# Reading a minibinder interface on a PTS EIIA domain

A phenylalanine projects from a loop of the PTS EIIA type-1 domain-containing protein of Suicoccus acidiformans, at a site it shares with methionines, histidines and acidic residues. A 67-residue minibinder was modelled against this site.

Target sequence: MISMNIFKNFFNNIAKKENEDCIVYSPANGDILDLKNVSDEVFASETMGKGIAIIPKEGSVHAPFDGQVMTIFPTGHAIGVKNSMGVELLIHIGINSVELGGEGFKVLVKEGERINQGQKLIEFSISTLIENNLDPTIMIVVTNTDNFSNIKQIDNEQTEIGAELLFLRRRE

Starting binder: MRPYEVSRPVRERNRLFPISAERDGKPLYAPVIVRRGRPTLFVADSLDDDEVEALVEEFERLVDRLN

Folding the sequences together gives this model.
């Protein structure tokens, strides 16, 4: 016989999962790197929030979900996006790449623009970063991390644009 | 990067803000992240003291505007 508590917990878990789960899709092709292993202490300590990193194989960044552009750094090395589930994401291309002053970056969207998952947001030159002795690793950071009770990353060594990358559960 | 914090909270609970400043004609850019009402400015390691000061001044103006 199934108790009413087991039945109630089953329905609560389904409703909670459906209401709070959000998926961040990969904005780039490349190798997955735990954020804690990037060479910048602020990213690696998760001071900006929890997330993941990608060592890019190609020089483009794509929308990680349906949503809206919150902000664009004028240099084009970083972009902030949000979705209807309340996820706020910083996509930061390279370490110390603000130093390039925009060289090697081309932004294809505007602040406030609605975006569709997989839409190209930024083109960038991996070779320009390498030639300037900069690490081209892309950091993907949930800047409102404190709004989520759990942020899980995919258990893969590689990712591609549009693949599932992060699974977020809202805090009650 | 290096974080710079202020002790005064803001009403905005969680938000990303880019800020910009200028020093000697050079544009400077940095993110500010508010977590649980506490703003933090993140500056590039390559910036000298005068450049950091310019960003910190703009950061403090942003914090005042958020209150």
């Amino acid at each position: 016989m199934i108790s009413m508590n087991i039945f109630k917990n089953f329905f609560n878990n389904i409703a909670k999962k459906e209401n709070e789960d959000c998926i961040v899709y990969s904005p780039a092709n490349g190798d997955i790197l735990d954020l804690k292993n990037v060479s910048d202490e602020v990213f690696a300590s998760e001071t900006m929030g929890k997330g993941i990193a990608i060592i890019p194989k190609e020089g483009s960044v794509h929308a990680p979900f349906d949503g809206q552009v919150m902000t664009i750094f004028p240099t084009g090395h970083a972009i902030g996006v949000k979705n209807s589930m309340g996820v706020e994401l910083l996509i930061h291309i390279g370490i110390n790449s603000v130093e390039l002053g925009g060289e090697g970056f081309k932004v294809l969207v505007k602040e406030g623009e609605r975006i569709n998952q997989g839409q190209k947001l930024i083109e960038f030159s991996i070779s320009t970063l390498i030639e300037n002795n900069l690490d081209p690793t892309i950091m993907i950071v949930v800047t409102n991390t404190d709004n989520f009770s759990n942020i899980k990353q995919i258990d893969n060594e590689q990712t591609e644009i549009g693949a599932e990358l992060l699974f977020l559960r809202r805090r009650e | 990067m290096r974080p710079y914090e202020v002790s005064r909270p803001v009403r905005e609970r969680n938000r990303l803000f880019p800020i910009s400043a200028e020093r000697d004609g050079k544009p400077l850019y940095a993110p500010v992240i508010v977590r649980r009402g506490r703003p933090t400015l993140f500056v590039a390691d390559s910036l000298d003291d005068d450049e950091v000061e310019a960003l910190v001044e703009e950061f403090e103006r942003l914090v005042d505007r958020l209150n």

All structures and effects on binding here are estimates from a structure prediction model, not measurements.

The starting binder laid its strands across the target's Met48, Phe73 and Leu90, with its N-terminus beside the target's Asp40. Each mutant was compared with its parent, the best design up to that point.

## M1A + F42Y

This mutant scored far below the parent, and the model could not place it reliably. Binder Met1 had rested against target Val42, Phe43 and Met48, and binder Phe42 against Val42, Thr47 and Met48. Shortening one side chain and adding a hydroxyl to the other disturbed the same greasy patch, so either could have been responsible.

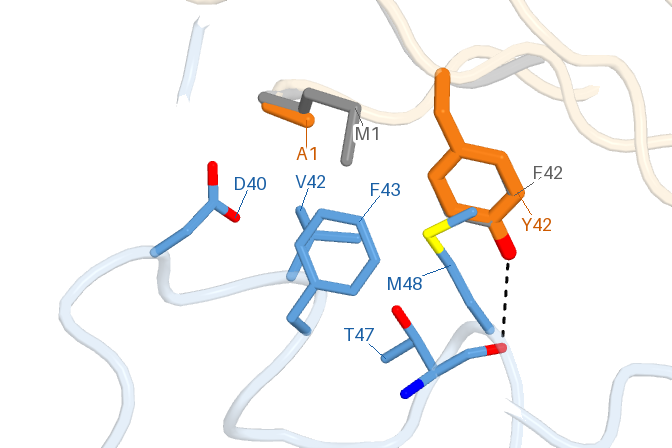
M1A + F42Y near target Asp40, Val42, Phe43, Thr47 and Met48, with old side chains gray, new ones orange and target residues blue. In every panel, a dashed line is a polar contact in that particular model; only those that persist from model to model count as bonds in the text.

## F42Q

F42Q was a far poorer predicted binder, again without a trustworthy docked position. A flexible amide presumably could not replace the aromatic face that this strand residue had offered to target Val42, Thr47 and Met48.

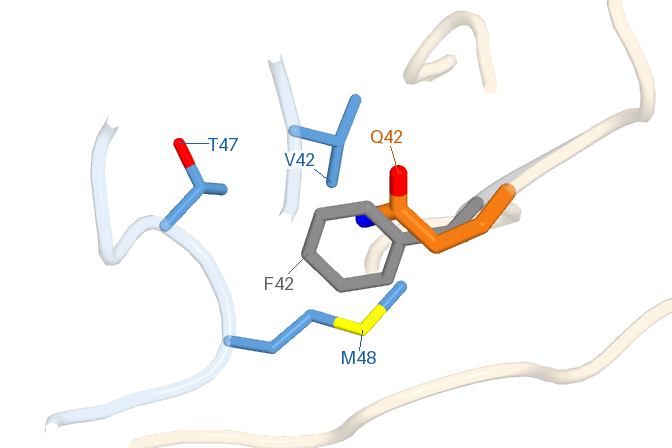
F42Q beside target Val42, Thr47 and Met48.

## P31M

P31M outperformed the starting design in silico and became the parent. Like the proline, the methionine touched target Met48 and Phe73, while nearby contacts shifted a little. A longer, pliable side chain probably filled the space better, and removing proline may also have suited the strand.

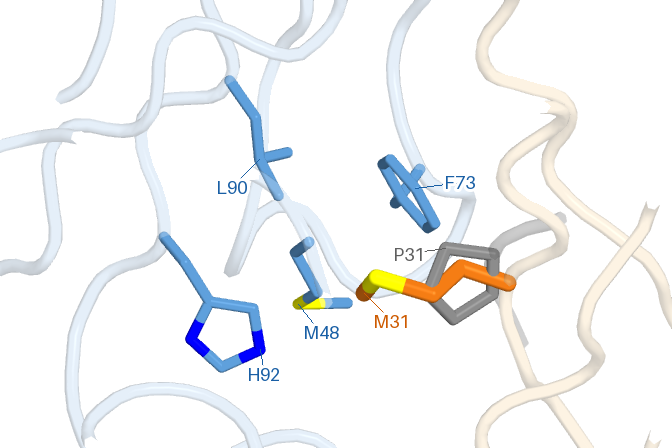
P31M with target Met48, Phe73, Leu90 and His92.

## R36G

R36G scored level with the parent and was not kept. The binder's loop arginine had formed a salt bridge with target Asp146, whereas glycine made no lasting contact. That ion pair apparently contributed little.

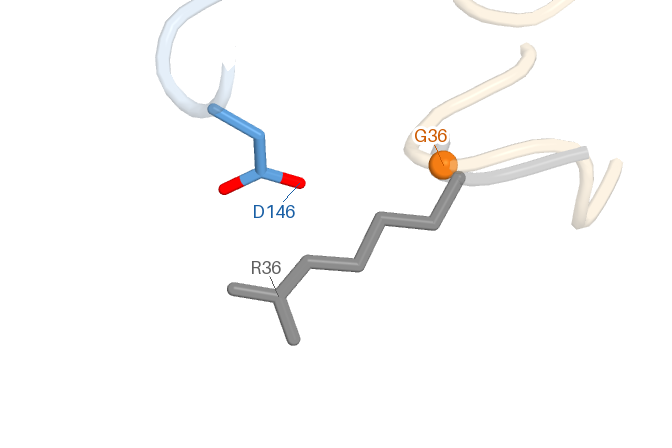
R36G beside target Asp146.

## A30G

A30G was expected to enhance affinity and was carried forward. Both alanine and glycine only grazed target Phe73, but the neighbouring binder Met31 now reached Leu90 as well. A more flexible strand may have let the methionine settle further in.

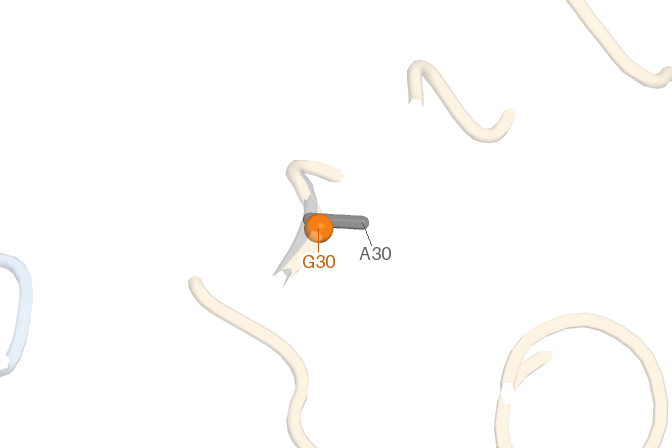
A30G, with no target residue close enough to draw.

## R36K

Predicted binding was essentially unchanged by R36K, and the parent stayed. Lysine still lay against target Asp146 but lost the salt bridge, again suggesting that the bridge was dispensable.

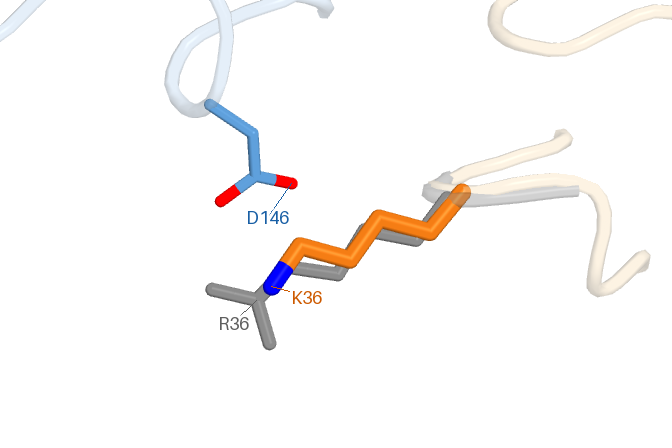
R36K beside target Asp146.

## M31H + R35Q

This pair underperformed in silico. Binder His31 kept target Phe73 and hydrogen-bonded to His77 and His92, but gave up Met48 and Leu90. Binder Gln35 lost the salt bridge to target Asp146 and moved its backbone partners from Glu46 and Thr47 to Met48 and Thr143. Trading hydrophobic contact for polar bonds may have been costly, though the two substitutions were not separated.

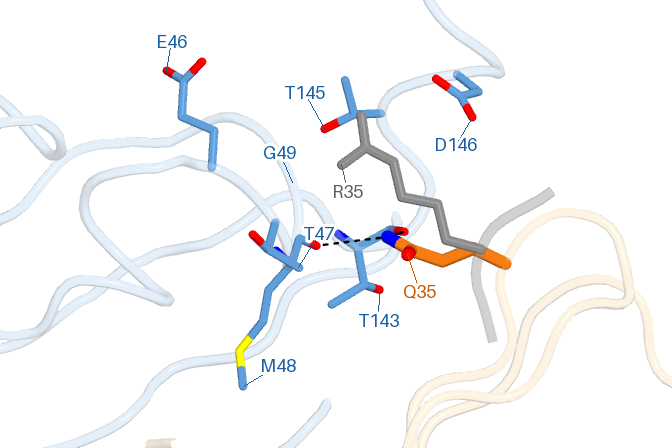
R35Q with target Glu46, Thr47, Met48, Gly49, Thr143, Thr145 and Asp146.

## R36D

R36D scored about the same as the parent, which was retained. It replaced the salt bridge with a negative charge near target Asp146. In this background, the loop seemed to tolerate even charge reversal.

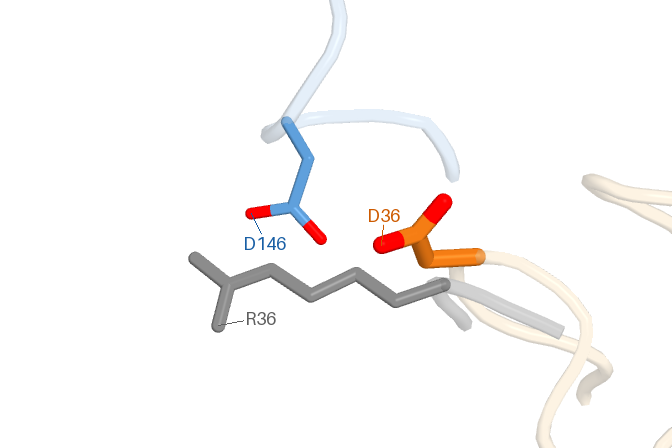
R36D beside target Asp146.

## M1W + I19V

The double mutant was a better predicted binder and became the parent. Binder Trp1 kept the backbone hydrogen bond to target Asp40 and the contacts with Phe43 and Met48. It left Val42 but reached Val98 and His92, hydrogen-bonding to the latter. An indole, broad and nonpolar with an NH donor, suits such mixed surroundings.

Binder position 19, on a strand, had no persistent target contact as either residue, so tryptophan was the likelier cause, although it was not isolated. The gain came even as binder Arg35 lost its salt bridge to target Asp146.

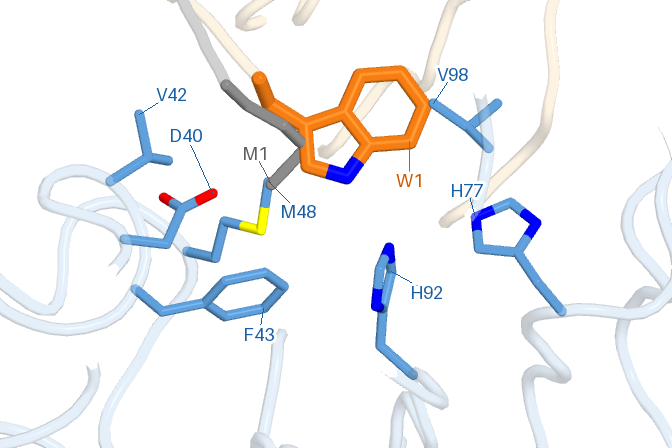
M1W among target Asp40, Val42, Phe43, Met48, His77, His92 and Val98.

## R2G + P18V

These substitutions were expected to reduce affinity sharply. Binder position 2 only brushed target Val42, before and after. Binder Pro18 had touched target Phe73 and Pro74, while valine kept only Phe73. Both changes could also have loosened their strands, and their shares of the loss were unclear.

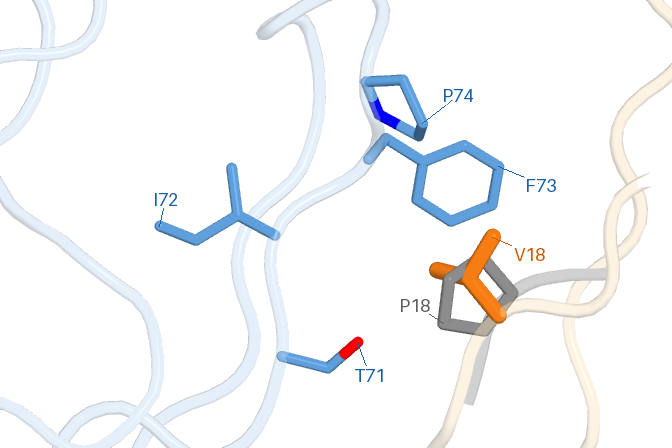
P18V near target Thr71, Ile72, Phe73 and Pro74.

## L16I

L16I scored below the parent. Binder Leu16 had sat on a strand against target Met70, Thr71 and Leu90. Isoleucine lost Met70 while picking up Phe73 and Thr143. Since the two side chains are isomers, shape probably mattered as well as hydrophobicity.

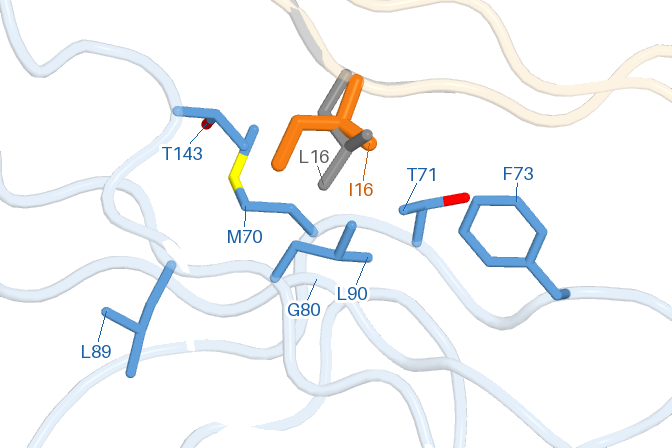
L16I with target Met70, Thr71, Phe73, Gly80, Leu89, Leu90 and Thr143.

## E51D

E51D was a poorer predicted binder. Neither residue at this binder helix position held a target contact, so the interface offered no clear explanation. Aspartate's weaker helix propensity was one possibility.

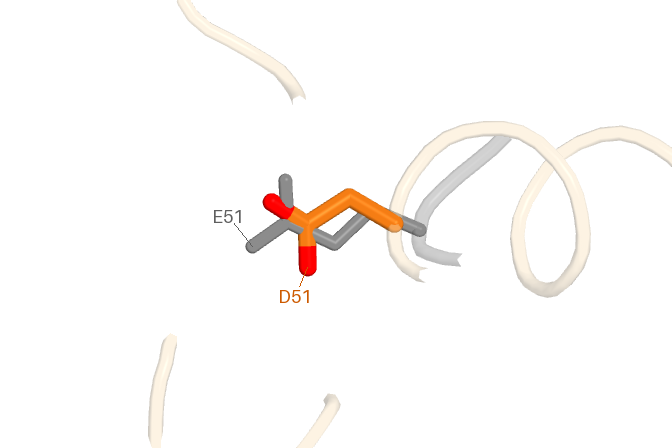
E51D, with no target residue close enough to draw.

## R36D in the Trp1 background

On this parent, R36D underperformed in silico. Binder Arg36 had only skimmed target Asp146, and aspartate made no sustained contact. The contacts did not explain why a previously neutral substitution now scored lower.

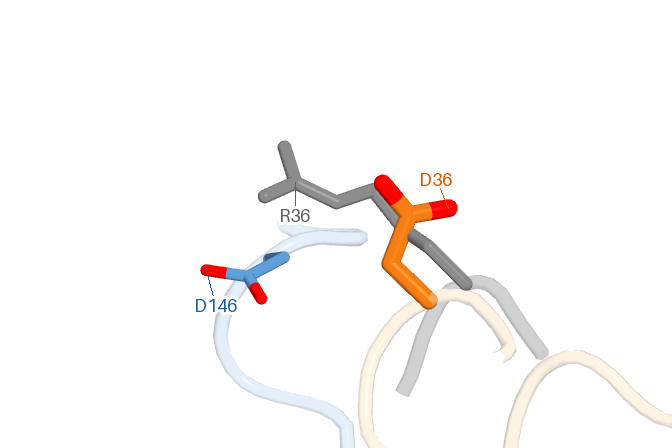
R36D and target Asp146.

## R36K + A44V

This mutant scored far below the parent. Binder Lys36 touched target Asp146. In another binder loop, Ala44 had lightly met target Val98 and Glu99; valine pressed against Glu99, and binder Ser46 lost its backbone hydrogen bond to that residue. Crowding by valine was plausible, but R36K had been neutral only in an earlier parent and could not be excused.

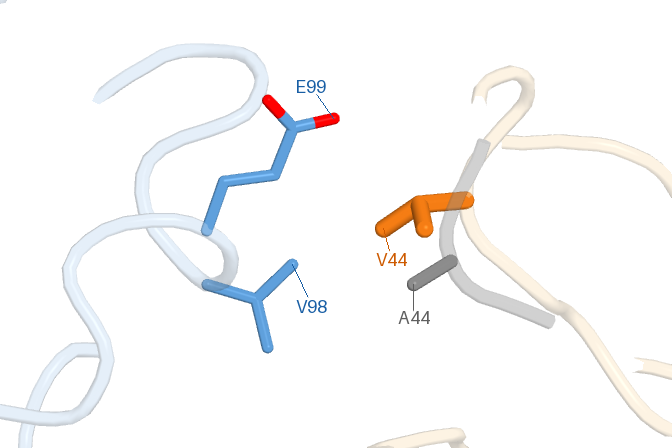
A44V beside target Val98 and Glu99.

## L16N

A large drop in affinity was predicted for L16N. Asparagine made a backbone hydrogen bond with target Thr71 and another bond with Thr143, but abandoned Met70 and Leu90. Binder Met31 also lost Leu90. The polar bonds apparently could not repay the missing hydrophobic cover.

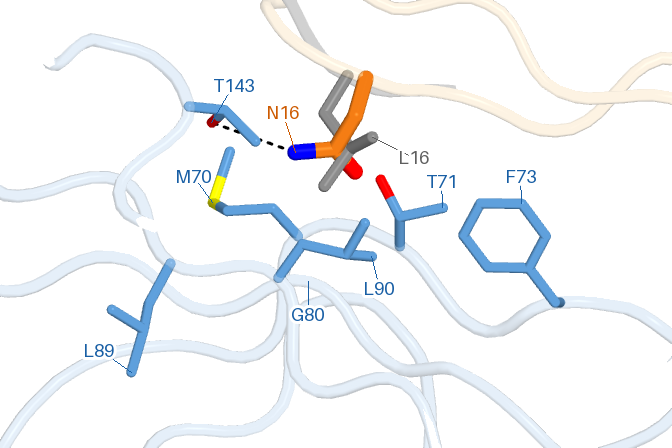
L16N with target Met70, Thr71, Phe73, Gly80, Leu89, Leu90 and Thr143.

## Y29N + D45K

The pair was a poorer predicted binder than the parent. The binder's strand residue Tyr29 had spanned target Pro74, Thr75 and Val98, while asparagine reached only Val98. Binder Lys45, in a loop, gained a backbone hydrogen bond with target Glu99. Losing the ring was a reasonable explanation, though not one tested alone.

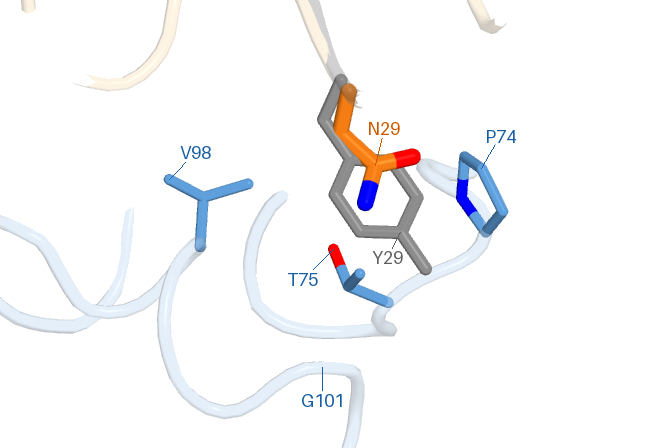
Y29N near target Pro74, Thr75, Val98 and Gly101.

## P18A

P18A scored below the parent. Like valine, alanine kept target Phe73 but lost Pro74, and binder Ser46 again lost its backbone bond to target Glu99. This single substitution suggested that the proline itself mattered, through its ring contact or its rigidity.

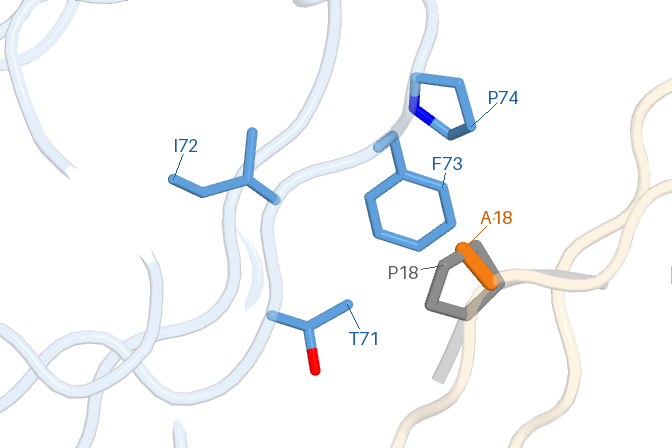
P18A near target Thr71, Ile72, Phe73 and Pro74.

## L16A

L16A underperformed by a wide margin in silico. Alanine kept target Leu90 and made a backbone bond to Thr71, but could not reach Met70. Binder Met31 and Ile33 also lost target Leu90 and Thr143, respectively. All replacements tried for binder Leu16 lost Met70, and the smaller ones fared worst, consistent with a need for both bulk and reach.

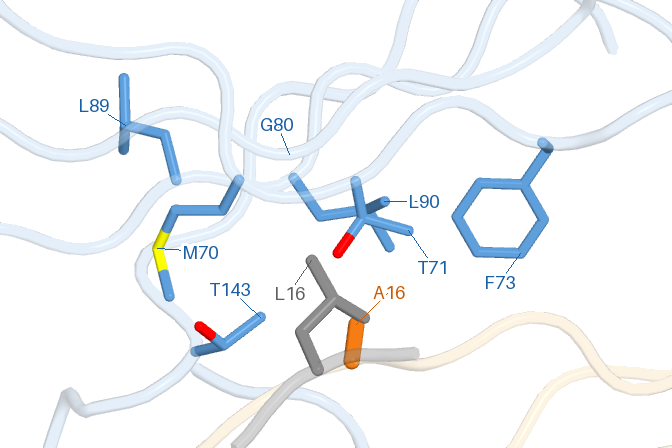
L16A with target Met70, Thr71, Phe73, Gly80, Leu89, Leu90 and Thr143.

## W1N

W1N was expected to reduce affinity. Asparagine kept the backbone bond to target Asp40, added another hydrogen bond there and touched Val42, but lost Phe43, Met48, His92 and Val98. This supported a real role for the indole in the modelled complex.

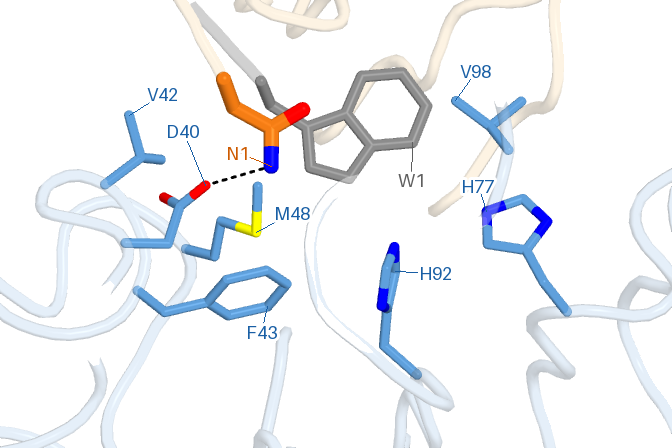
W1N among target Asp40, Val42, Phe43, Met48, His77, His92 and Val98.

## The resulting design

The best design carried M1W + I19V + A30G + P31M. It scored far above the starting binder, and its interface was predicted with confidence.

Final binder: WRPYEVSRPVRERNRLFPVSAERDGKPLYGMVIVRRGRPTLFVADSLDDDEVEALVEEFERLVDRLN

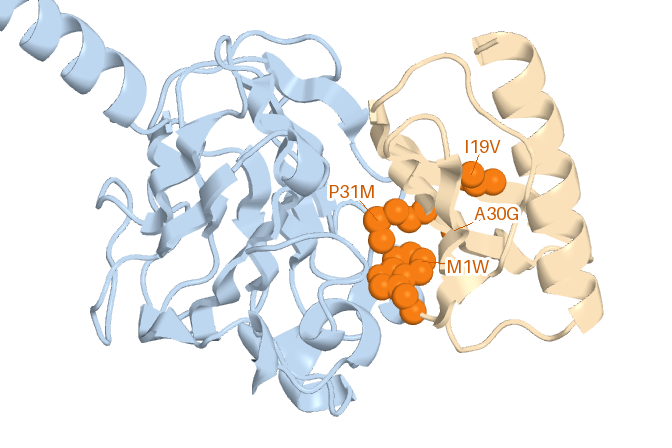
The final complex, with the target pale blue, the binder pale orange and side chains that differ from the start as orange spheres.

## What the target wants

The predictions favored well-shaped hydrophobic cover across the middle of the site. On the binder, that meant an aromatic Phe42 against target Val42, Thr47 and Met48; Leu16 against Met70, Thr71 and Leu90; and a flexible Met31, preceded by glycine, across Met48, Phe73 and Leu90. Binder Trp1 reached from target Phe43 to His92 and Val98, and binder Pro18 met target Phe73 and Pro74. A ring at binder position 29 and a small residue at 44 also looked preferable, although that evidence came only from double mutants.

Binder Asn14, Ile33 and Ser46 contacted the target but were never varied. Salt bridges to target Asp146 appeared to matter little: the best design lacked them, and the one from binder Arg35 returned in many poorer mutants. Binder position 36 was fairly tolerant, though aspartate was disfavored in the Trp1 background.

Above all, the predictions argued against shrinking the hydrophobic anchors or making them polar, even when new hydrogen bonds appeared. Changes away from the interface, such as E51D, could also carry a predicted cost.